The target is a NIPSNAP domain-containing protein from Paenibacillus solanacearum, possibly a single domain of it: MCIVFVEYKIGAEHREAYVSWMRGMQAAHPQMEWYEGTEQPGLFVEIWHGLRGEPYRAMQAARRGEEVRQPEWQGWDAMVPWVPGGKDKIHIWQFEKVK

The starting binder is an antibody Fv: VH: QVQLQESGPGLVKPSETLSLTCTVSGFTGSNSQFSWIRQPPGKGLEWIGYIVGDEIPIFHSPLKSRVTISVDTSKNQFSLKLSSVTAADTAVYYCAKHGAYFSSELGMYKVEIYWGQGTLVTVSS VL: DIQMTQSPSSLSASVGDRVTITCRASENIDHRLAWYQQKQGKAPKLLLYAADFLADGVPSRFSGSGSGTDYTLTISSLQPEDFATYFCQHSSVFSRTFGQGTKLEIK

Modelled complex:
């Protein structure tokens, strides 16, 4: 089993818009869990379960602002203006379960 | 349009294995979630389990020891096996697909759930 | 597992009435809630998701509200085709729980 971990900050002035938008994005991608840091307000983490191969690369491309043909990965660039430092501050890592 | 159809035996003997297949047509896309849900006659809906792509399925905890869900992407089919059945497993069984598409008109995703017609499985001697 | 409790279990109403159905979760579910309509002998139909997002093809007389543990489905002016059973569902990666249902009958 693998997970994809996505981490970024959301500017405090954008939090309300981000949260409202992300509720819709999470509903469209139910394999994703969504968290905020308990000691770091405005730091958000997404945990994507089972995202690997082409779907993982498509999600990465979408989060980096590349054009993505898959309809399920469109629209993710809407959050970039809310991230201090822009898309380069959206950190994405894939992890495998330790065997 | 996305269409799902359940198939399999409508009558299963106690202690045997209930086996159903869902055939999906009109499907495109890489990030699909497939579920099995059941409804005992005159009662509410019970989620059985789901699978995303070809990953490990996730099951409703009380059923976990008896349930297998698998996908054959080459045939656009996903399957349910429920072992050691009793009369309590008599229900209408539905397969369902979680779908989402981006609406350029709205600038946002729309969620849809596609359901099969359901198939009654009776567990009886 | 998270429990979902619907109120009322059944409801009688007339065409044109405003109807509300509530769903209470055993813990905070953060708007991860859907509403379904099921007519007798048919598969369920999605009405709302993410607590208040309207699904395609669903009339605007249907609306959702709520947060935390308490959620509400509202039908603003009941139509003859709205007599059905309604279910809420919490949905997370590891848990999918339906409420017990609310049967809406003609008065």
């Amino acid at each position: 089993m693998c997970i994809v971990f996505v981490e970024y900050k959301i500017g405090a002035e954008h939090r309300e818009a981000y949260v409202s938008w992300m509720r819709g994005m999470q509903a469209a991608h139910p394999q994703m869990e969504w968290y905020e840091g308990t000691e770091q307000p405005g730091l958000f983490v997404e945990i994507w379960h089972g995202l690997r191969g082409e779907p993982y690369r498509a999600m990465q491309a979408a989060r980096r602002g590349e054009e993505v043909r898959q309809p399920e990965w469109q629209g993710w660039d809407a959050m970039v203006p809310w991230v201090p430092g822009g898309k380069d501050k959206i950190h994405i890592w894939q992890f495998e379960k330790v065997k | 349009q996305v269409q799902l159809q359940e198939s399999g035996p409508g009558l299963v003997k106690p202690s045997e294995t209930l086996s159903l297949t869902c055939t999906v047509s009109g499907f495109t896309g890489s990030n699909s979630q497939f579920s099995w849900i059941r409804q005992p006659p005159g009662k509410g809906l019970e989620w059985i389990g789901y699978i995303v792509g070809d990953e490990i399925p996730i099951f409703h905890s009380p059923l976990k020891s008896r349930v297998t869900i698998s996908v054959d992407t080459s045939k656009n089919q996903f399957s349910l096996k429920l072992s050691s059945v009793t009369a309590a497993d008599t229900a209408v069984y539905y397969c369902a697909k979680h779908g989402a598409y981006f609406s350029s008109e709205l600038g946002m995703y729309k969620v849809e759930i596609y359901w099969g017609q359901g198939t009654l499985v009776t567990v009886s001697s | 597992d998270i429990q979902m409790t619907q109120s009322p279990s059944s409801l009688s109403a007339s065409v044109g009435d405003r109807v509300t159905i509530t769903c209470r979760a055993s813990e905070n579910i953060d708007h991860r809630l859907a509403w379904y309509q099921q007519k007798q002998g048919k598969a369920p139909k999605l009405l709302l998701y993410a607590a208040d997002f309207l699904a395609d093809g669903v009339p605007s007389r249907f609306s959702g509200s709520g947060s935390g543990t308490d959620y509400t489905l509202t039908i603003s002016s009941l139509q003859p085709e709205d007599f059905a059973t309604y279910f809420c569902q919490h949905s997370s990666v590891f848990s999918r729980t339906f409420g017990q249902g609310t049967k809406l009958e003609i008065k």

The site covers a target helix from Ser20 to Ala28, the loop and strand running on to Trp34, and patches at His49 to Arg52 and Pro71 to Trp76. Heavy CDR-H3 lies against target Ala27, Ala28 and the Pro71 patch, while the light chain meets Arg23, Gln26 and Glu33. Numbering is sequential along each chain. All structures and binding effects here are predicted, not measured.

## Mutant 1

Would heavy Tyr109His with light Tyr49Lys improve predicted binding over the starting design?

Result: No, a predicted setback. In CDR-H3, Tyr109 hydrogen-bonds to the backbone of target Pro71, Glu72 and Gln74. Histidine keeps only the Gln74 bond of these, though it gains one to His29. Framework Lys49 still meets target Ala27. The shorter reach at 109 may be responsible, but neither substitution is tested alone.

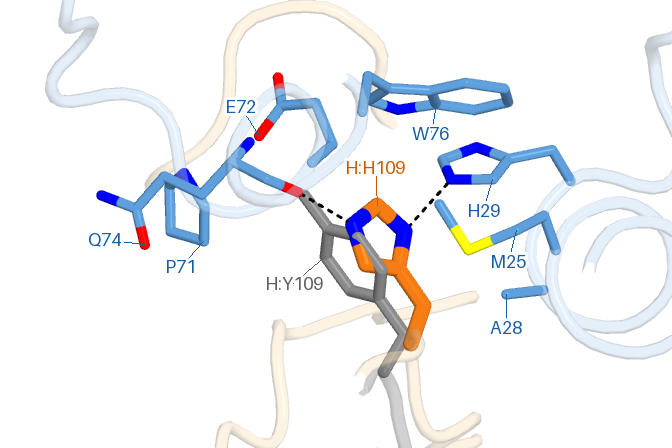
Heavy Tyr109His near target His29, Pro71, Glu72 and Gln74, with the old side chain gray, the new one orange and target residues blue. Dashes in these pictures mark polar contacts in a single prediction; the discussion ignores those that don't recur across predictions.

## Mutant 2

Could light Phe53Arg cost the binder some of its predicted grip?

Result: No, the modelled grip tightens. This CDR-L2 position trades contact with target Gly24 for a hydrogen bond to the Ser20 backbone. A long hydrogen-bond donor apparently suits this spot, even though light Ala50 and Asp52 lose their bonds to target Arg23. Arg53 is carried forward.

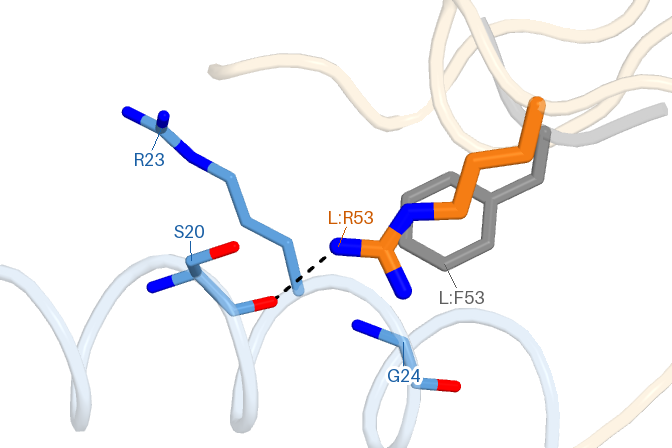
Light Phe53Arg beside target Ser20, Arg23 and Gly24.

## Mutant 3

Does light Ala50Met outperform the best design so far in predicted binding?

Result: No, it is predicted to underperform. Methionine in CDR-L2 presses against target Arg23 and Ala27, which alanine only brushes. However, heavy His98 loses its Ala27 hydrogen bond and Pro30 contact, so the added bulk may shift the binder's seating.

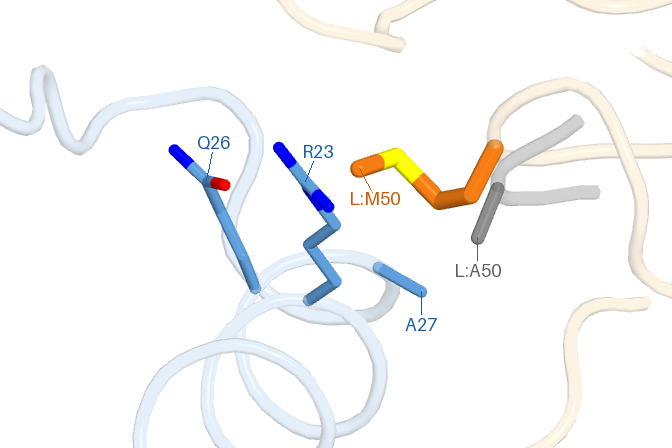
Light Ala50Met beside target Arg23, Gln26 and Ala27.

## Mutant 4

Is heavy Glu55Asp with heavy His98Met expected to enhance affinity, reduce it or leave it alone?

Result: The pair is predicted to be about neutral and is not kept. Asp55 in CDR-H2 preserves the salt bridge to target Arg52. Met98 in CDR-H3 gives up the Ala27 backbone hydrogen bond but still lies against Ala28 and Pro30, which may be enough.

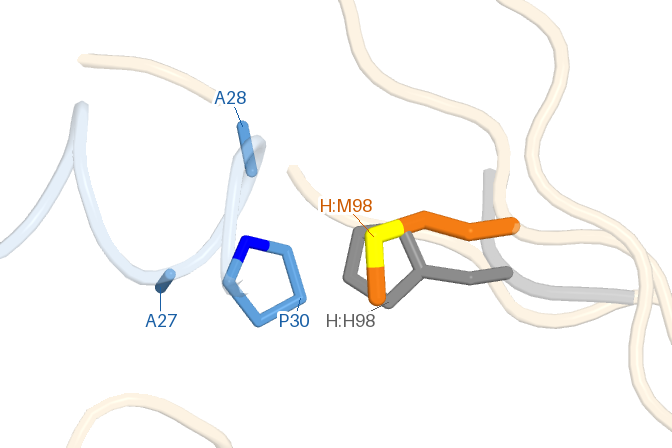
Heavy His98Met beside target Ala27, Ala28 and Pro30.

## Mutant 5

Do heavy Asn31Lys, heavy Ile56Val and light Arg96Gln leave the target more firmly bound in the model?

Result: Yes, it is predicted to be held more firmly, and all three are kept. Lys31 (CDR-H1) and Gln96 (CDR-L3) make no lasting contact, replacing residues that only grazed the target. Val56 (CDR-H2) touches target Met1 as isoleucine did. Elsewhere, heavy Val52 now meets target Gln31, and the light Val93 backbone bonds to Glu33. The benefit may be indirect and cannot be assigned to one substitution.

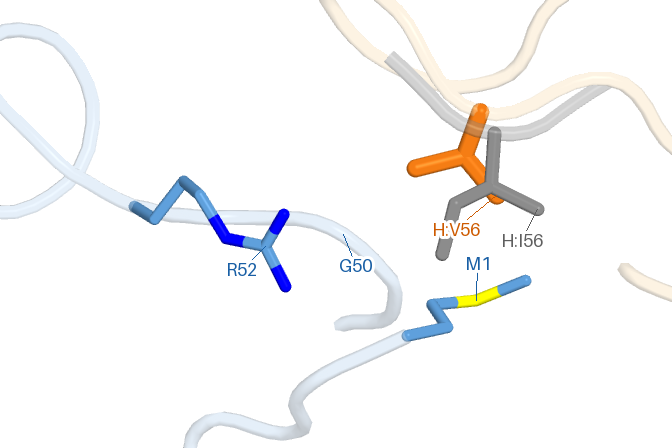
Heavy Ile56Val near target Met1, Gly50 and Arg52.

## Mutant 6

Would heavy Ser30Pro, heavy Tyr109Met and light Arg53Pro improve on the best design so far?

Result: No, a large predicted setback. Met109 stays against the target helix but cannot reproduce tyrosine's hydrogen bonds to the Pro71 patch. Pro53 loses the bond to target Ser20, while position 30 in CDR-H1 remains peripheral. Either polar loss could matter, as could the backbone restraint of the prolines.

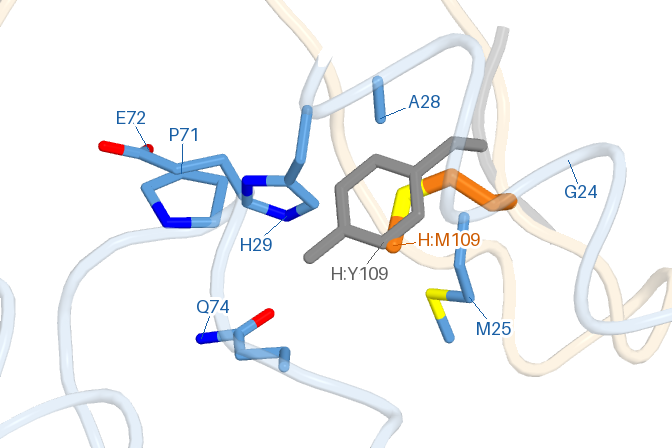
Heavy Tyr109Met near target Met25, Ala28, Pro71, Glu72 and Gln74.

## Mutant 7

Could heavy His98Ile with light Val93Leu loosen the predicted grip?

Result: Yes, the modelled grip loosens sharply. Ile98 loses histidine's hold on target Ala27, Ala28 and Pro30. Leu93 in CDR-L3 gains a backbone hydrogen bond with target Pro30 but parts from Glu33. Isoleucine's branched shape may fit poorly, though leucine could share the blame.

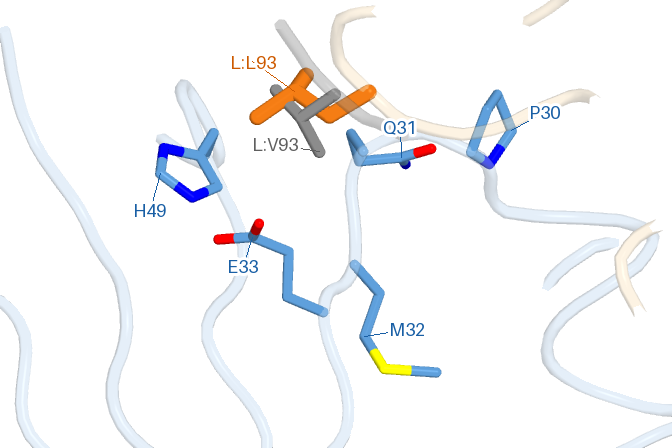
Light Val93Leu among target Pro30, Gln31, Glu33 and His49.

## Mutant 8

Does combining heavy Ser30His, Gly53Ser and Val111Met outperform the best design so far?

Result: No, it is predicted to bind far more weakly. His30 and Ser53 (CDR-H2) offer little or no contact. Met111 in CDR-H3 covers target Ala27 and Ala28 as valine does, but heavy His98 comes away from those residues and Pro30. Crowding by methionine is one possible cause.

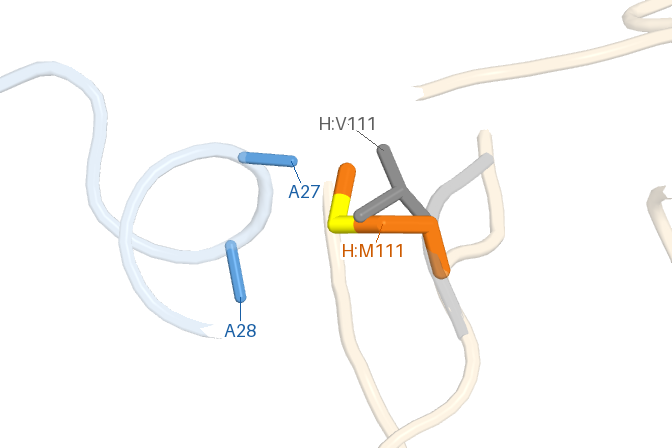
Heavy Val111Met against target Ala27 and Ala28.

## Mutant 9

How does heavy Val52Leu with heavy Phe102Trp rate for predicted affinity: enhancing, reducing or neutral?

Result: Affinity-enhancing in the model, and both are kept. Leu52 in CDR-H2 still rests against target Gln31, and Trp102 in CDR-H3 against Gln74 and Gly75. Heavy Glu55 gains contact with target Gly50, while Val56 leaves Met1. The larger side chains may cover the same surfaces more fully, but their shares are unknown.

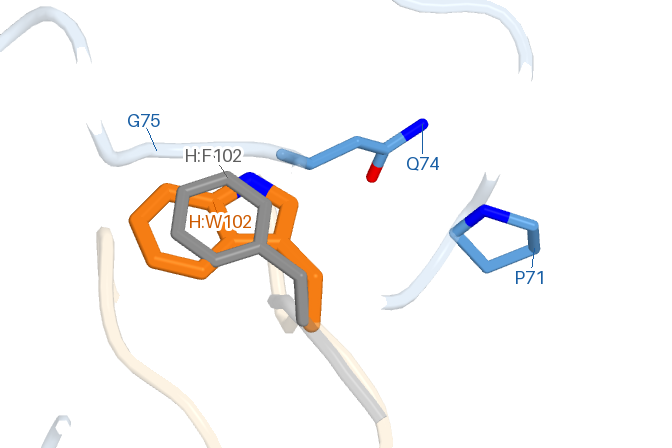
Heavy Phe102Trp beside target Pro71, Gln74 and Gly75.

## Mutant 10

Is the target held more firmly in the model with heavy Val111Pro, light Arg32Lys and light Arg53Ser?

Result: No, it is predicted to be held much less firmly. Lys32 in CDR-L1 still touches target Gln26 but lacks arginine's hydrogen bond to it and salt bridge to Glu33. Ser53 makes no bond to target Ser20. Pro111 keeps valine's contacts, yet heavy His98 lets go of Ala27 and Ala28. These losses probably add up.

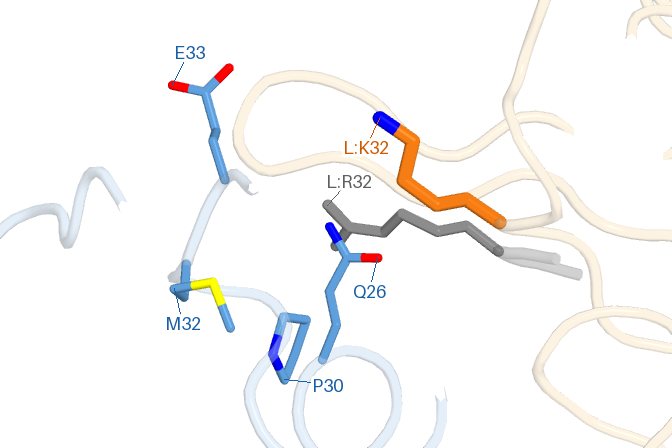
Light Arg32Lys near target Gln26 and Glu33.

## Mutant 11

Would light His31Glu improve predicted binding over the best design so far?

Result: No, a large predicted setback. An acid might seem a natural partner for target Arg23, but in this CDR-L1 position glutamate hardly reaches the residue that histidine lies against. Light Asp30 loses its Arg23 salt bridge and light Arg32 its Gln26 hydrogen bond, although light Ala50 and Asp52 regain bonds to Arg23. Adjacent acids may unsettle the loop.

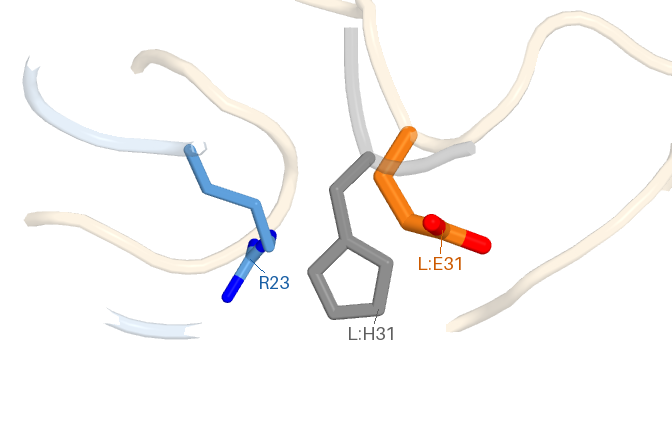
Light His31Glu beside target Arg23.

## Mutant 12

Could light Arg32Asp cost the binder some of its predicted grip?

Result: Yes, the modelled grip loosens. Aspartate only skims target Gln26 and cannot form the Glu33 salt bridge. The salt bridge from heavy Glu55 to target Arg52 also disappears. A short acid probably has both unsuitable reach and unsuitable charge here.

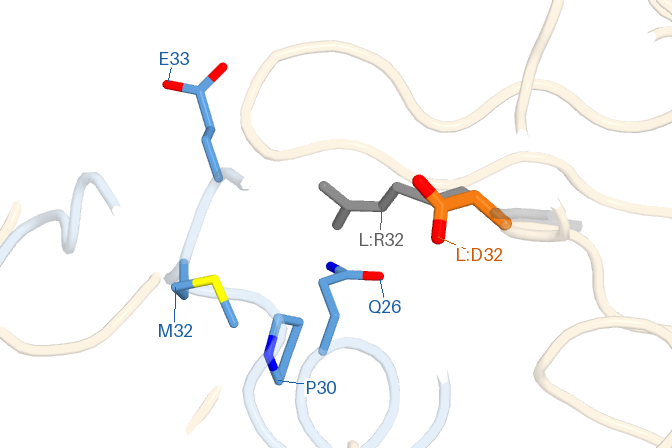
Light Arg32Asp near target Gln26 and Glu33.

## Mutant 13

Does heavy Glu55Asp with heavy His98Leu outperform the best design so far?

Result: No, it is predicted to bind more weakly. Asp55 keeps the target Arg52 salt bridge but leaves Gly50. Leu98 retains only Pro30, and light Arg32 loses its bonds to target Gln26 and Glu33. Asp55 was tolerated alongside Met98, which points toward leucine, although the surrounding design has since changed.

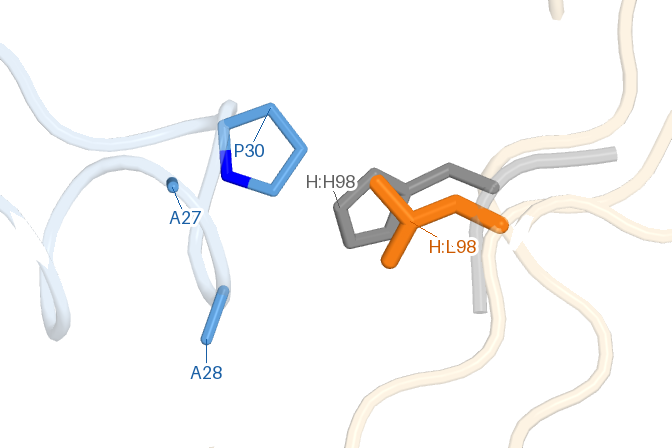
Heavy His98Leu beside target Ala27, Ala28 and Pro30.

## Mutant 14

Is heavy His98Asn expected to enhance, reduce or preserve affinity?

Result: It is predicted to reduce affinity. Asparagine can donate hydrogen bonds, but here it misses target Ala27 and Ala28 and only brushes Pro30. Taken with the methionine, isoleucine and leucine mutants, this suggests that spanning Ala28 and Pro30 matters more than polarity alone.

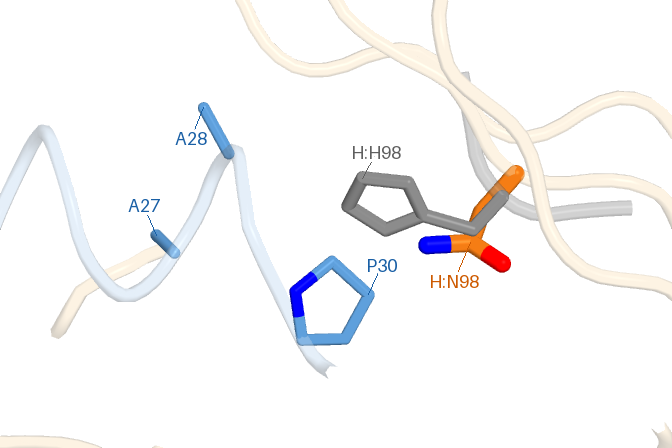
Heavy His98Asn beside target Ala27, Ala28 and Pro30.

## Mutant 15

Do heavy Leu52Thr and light Tyr49His leave the target more firmly bound in the model?

Result: No, it is predicted to be held far less firmly. Thr52 loses target Gln31, and His49 keeps only a glancing contact with Ala27. The salt bridges to target Arg52 and Glu33 vanish too. The smaller side chains may support the interface less well, but their effects cannot be separated.

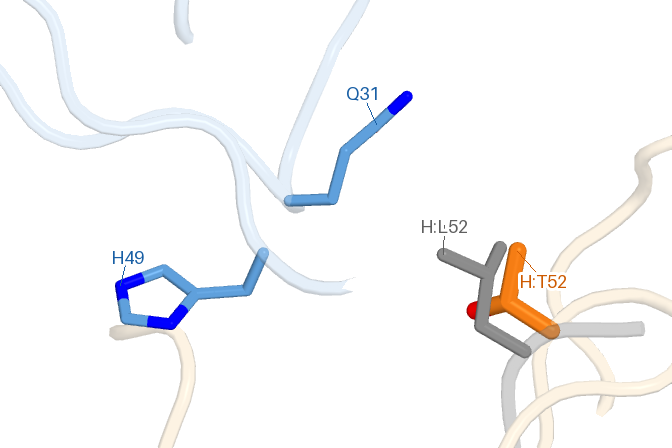
Heavy Leu52Thr near target Gln31 and His49.

## What the predictions favor

The best design overall is mutant 9, predicted to bind far better than the start, with a confidently modelled interface. It carries heavy Asn31Lys, Val52Leu, Ile56Val and Phe102Trp, plus light Phe53Arg and Arg96Gln.

Its sequence is: VH: QVQLQESGPGLVKPSETLSLTCTVSGFTGSKSQFSWIRQPPGKGLEWIGYILGDEVPIFHSPLKSRVTISVDTSKNQFSLKLSSVTAADTAVYYCAKHGAYWSSELGMYKVEIYWGQGTLVTVSS VL: DIQMTQSPSSLSASVGDRVTITCRASENIDHRLAWYQQKQGKAPKLLLYAADRLADGVPSRFSGSGSGTDYTLTISSLQPEDFATYFCQHSSVFSQTFGQGTKLEIK

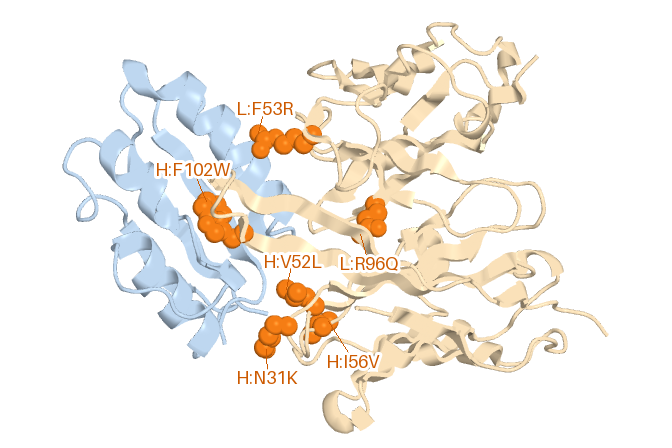
The final complex, with the target pale blue, the binder pale orange and side chains that differ from the start as orange spheres.

On the heavy chain, the predictions favor a side chain at 98 that spans target Ala28 and Pro30: histidine, or possibly methionine. Tyr109 supplies a ring against the helix and hydrogen bonds to the backbone of the Pro71 patch. Nonpolar Leu52 against target Gln31 and aromatic Trp102 over Gln74 and Gly75 are favored as a pair, and an acid at 55 complements target Arg52.

On the light chain, they favor long, basic side chains at 32, for target Gln26 and Glu33, and at 53, for the Ser20 backbone. His31 belongs against target Arg23, with Tyr49 at Ala27 and Val93 at Glu33 supported less directly.

They argue against acids at light 31 and 32, extra bulk at light 50, and asparagine or, less certainly, branched side chains at heavy 98. Replacing heavy Tyr109 or Val111 also looks risky, though each was changed only alongside other substitutions.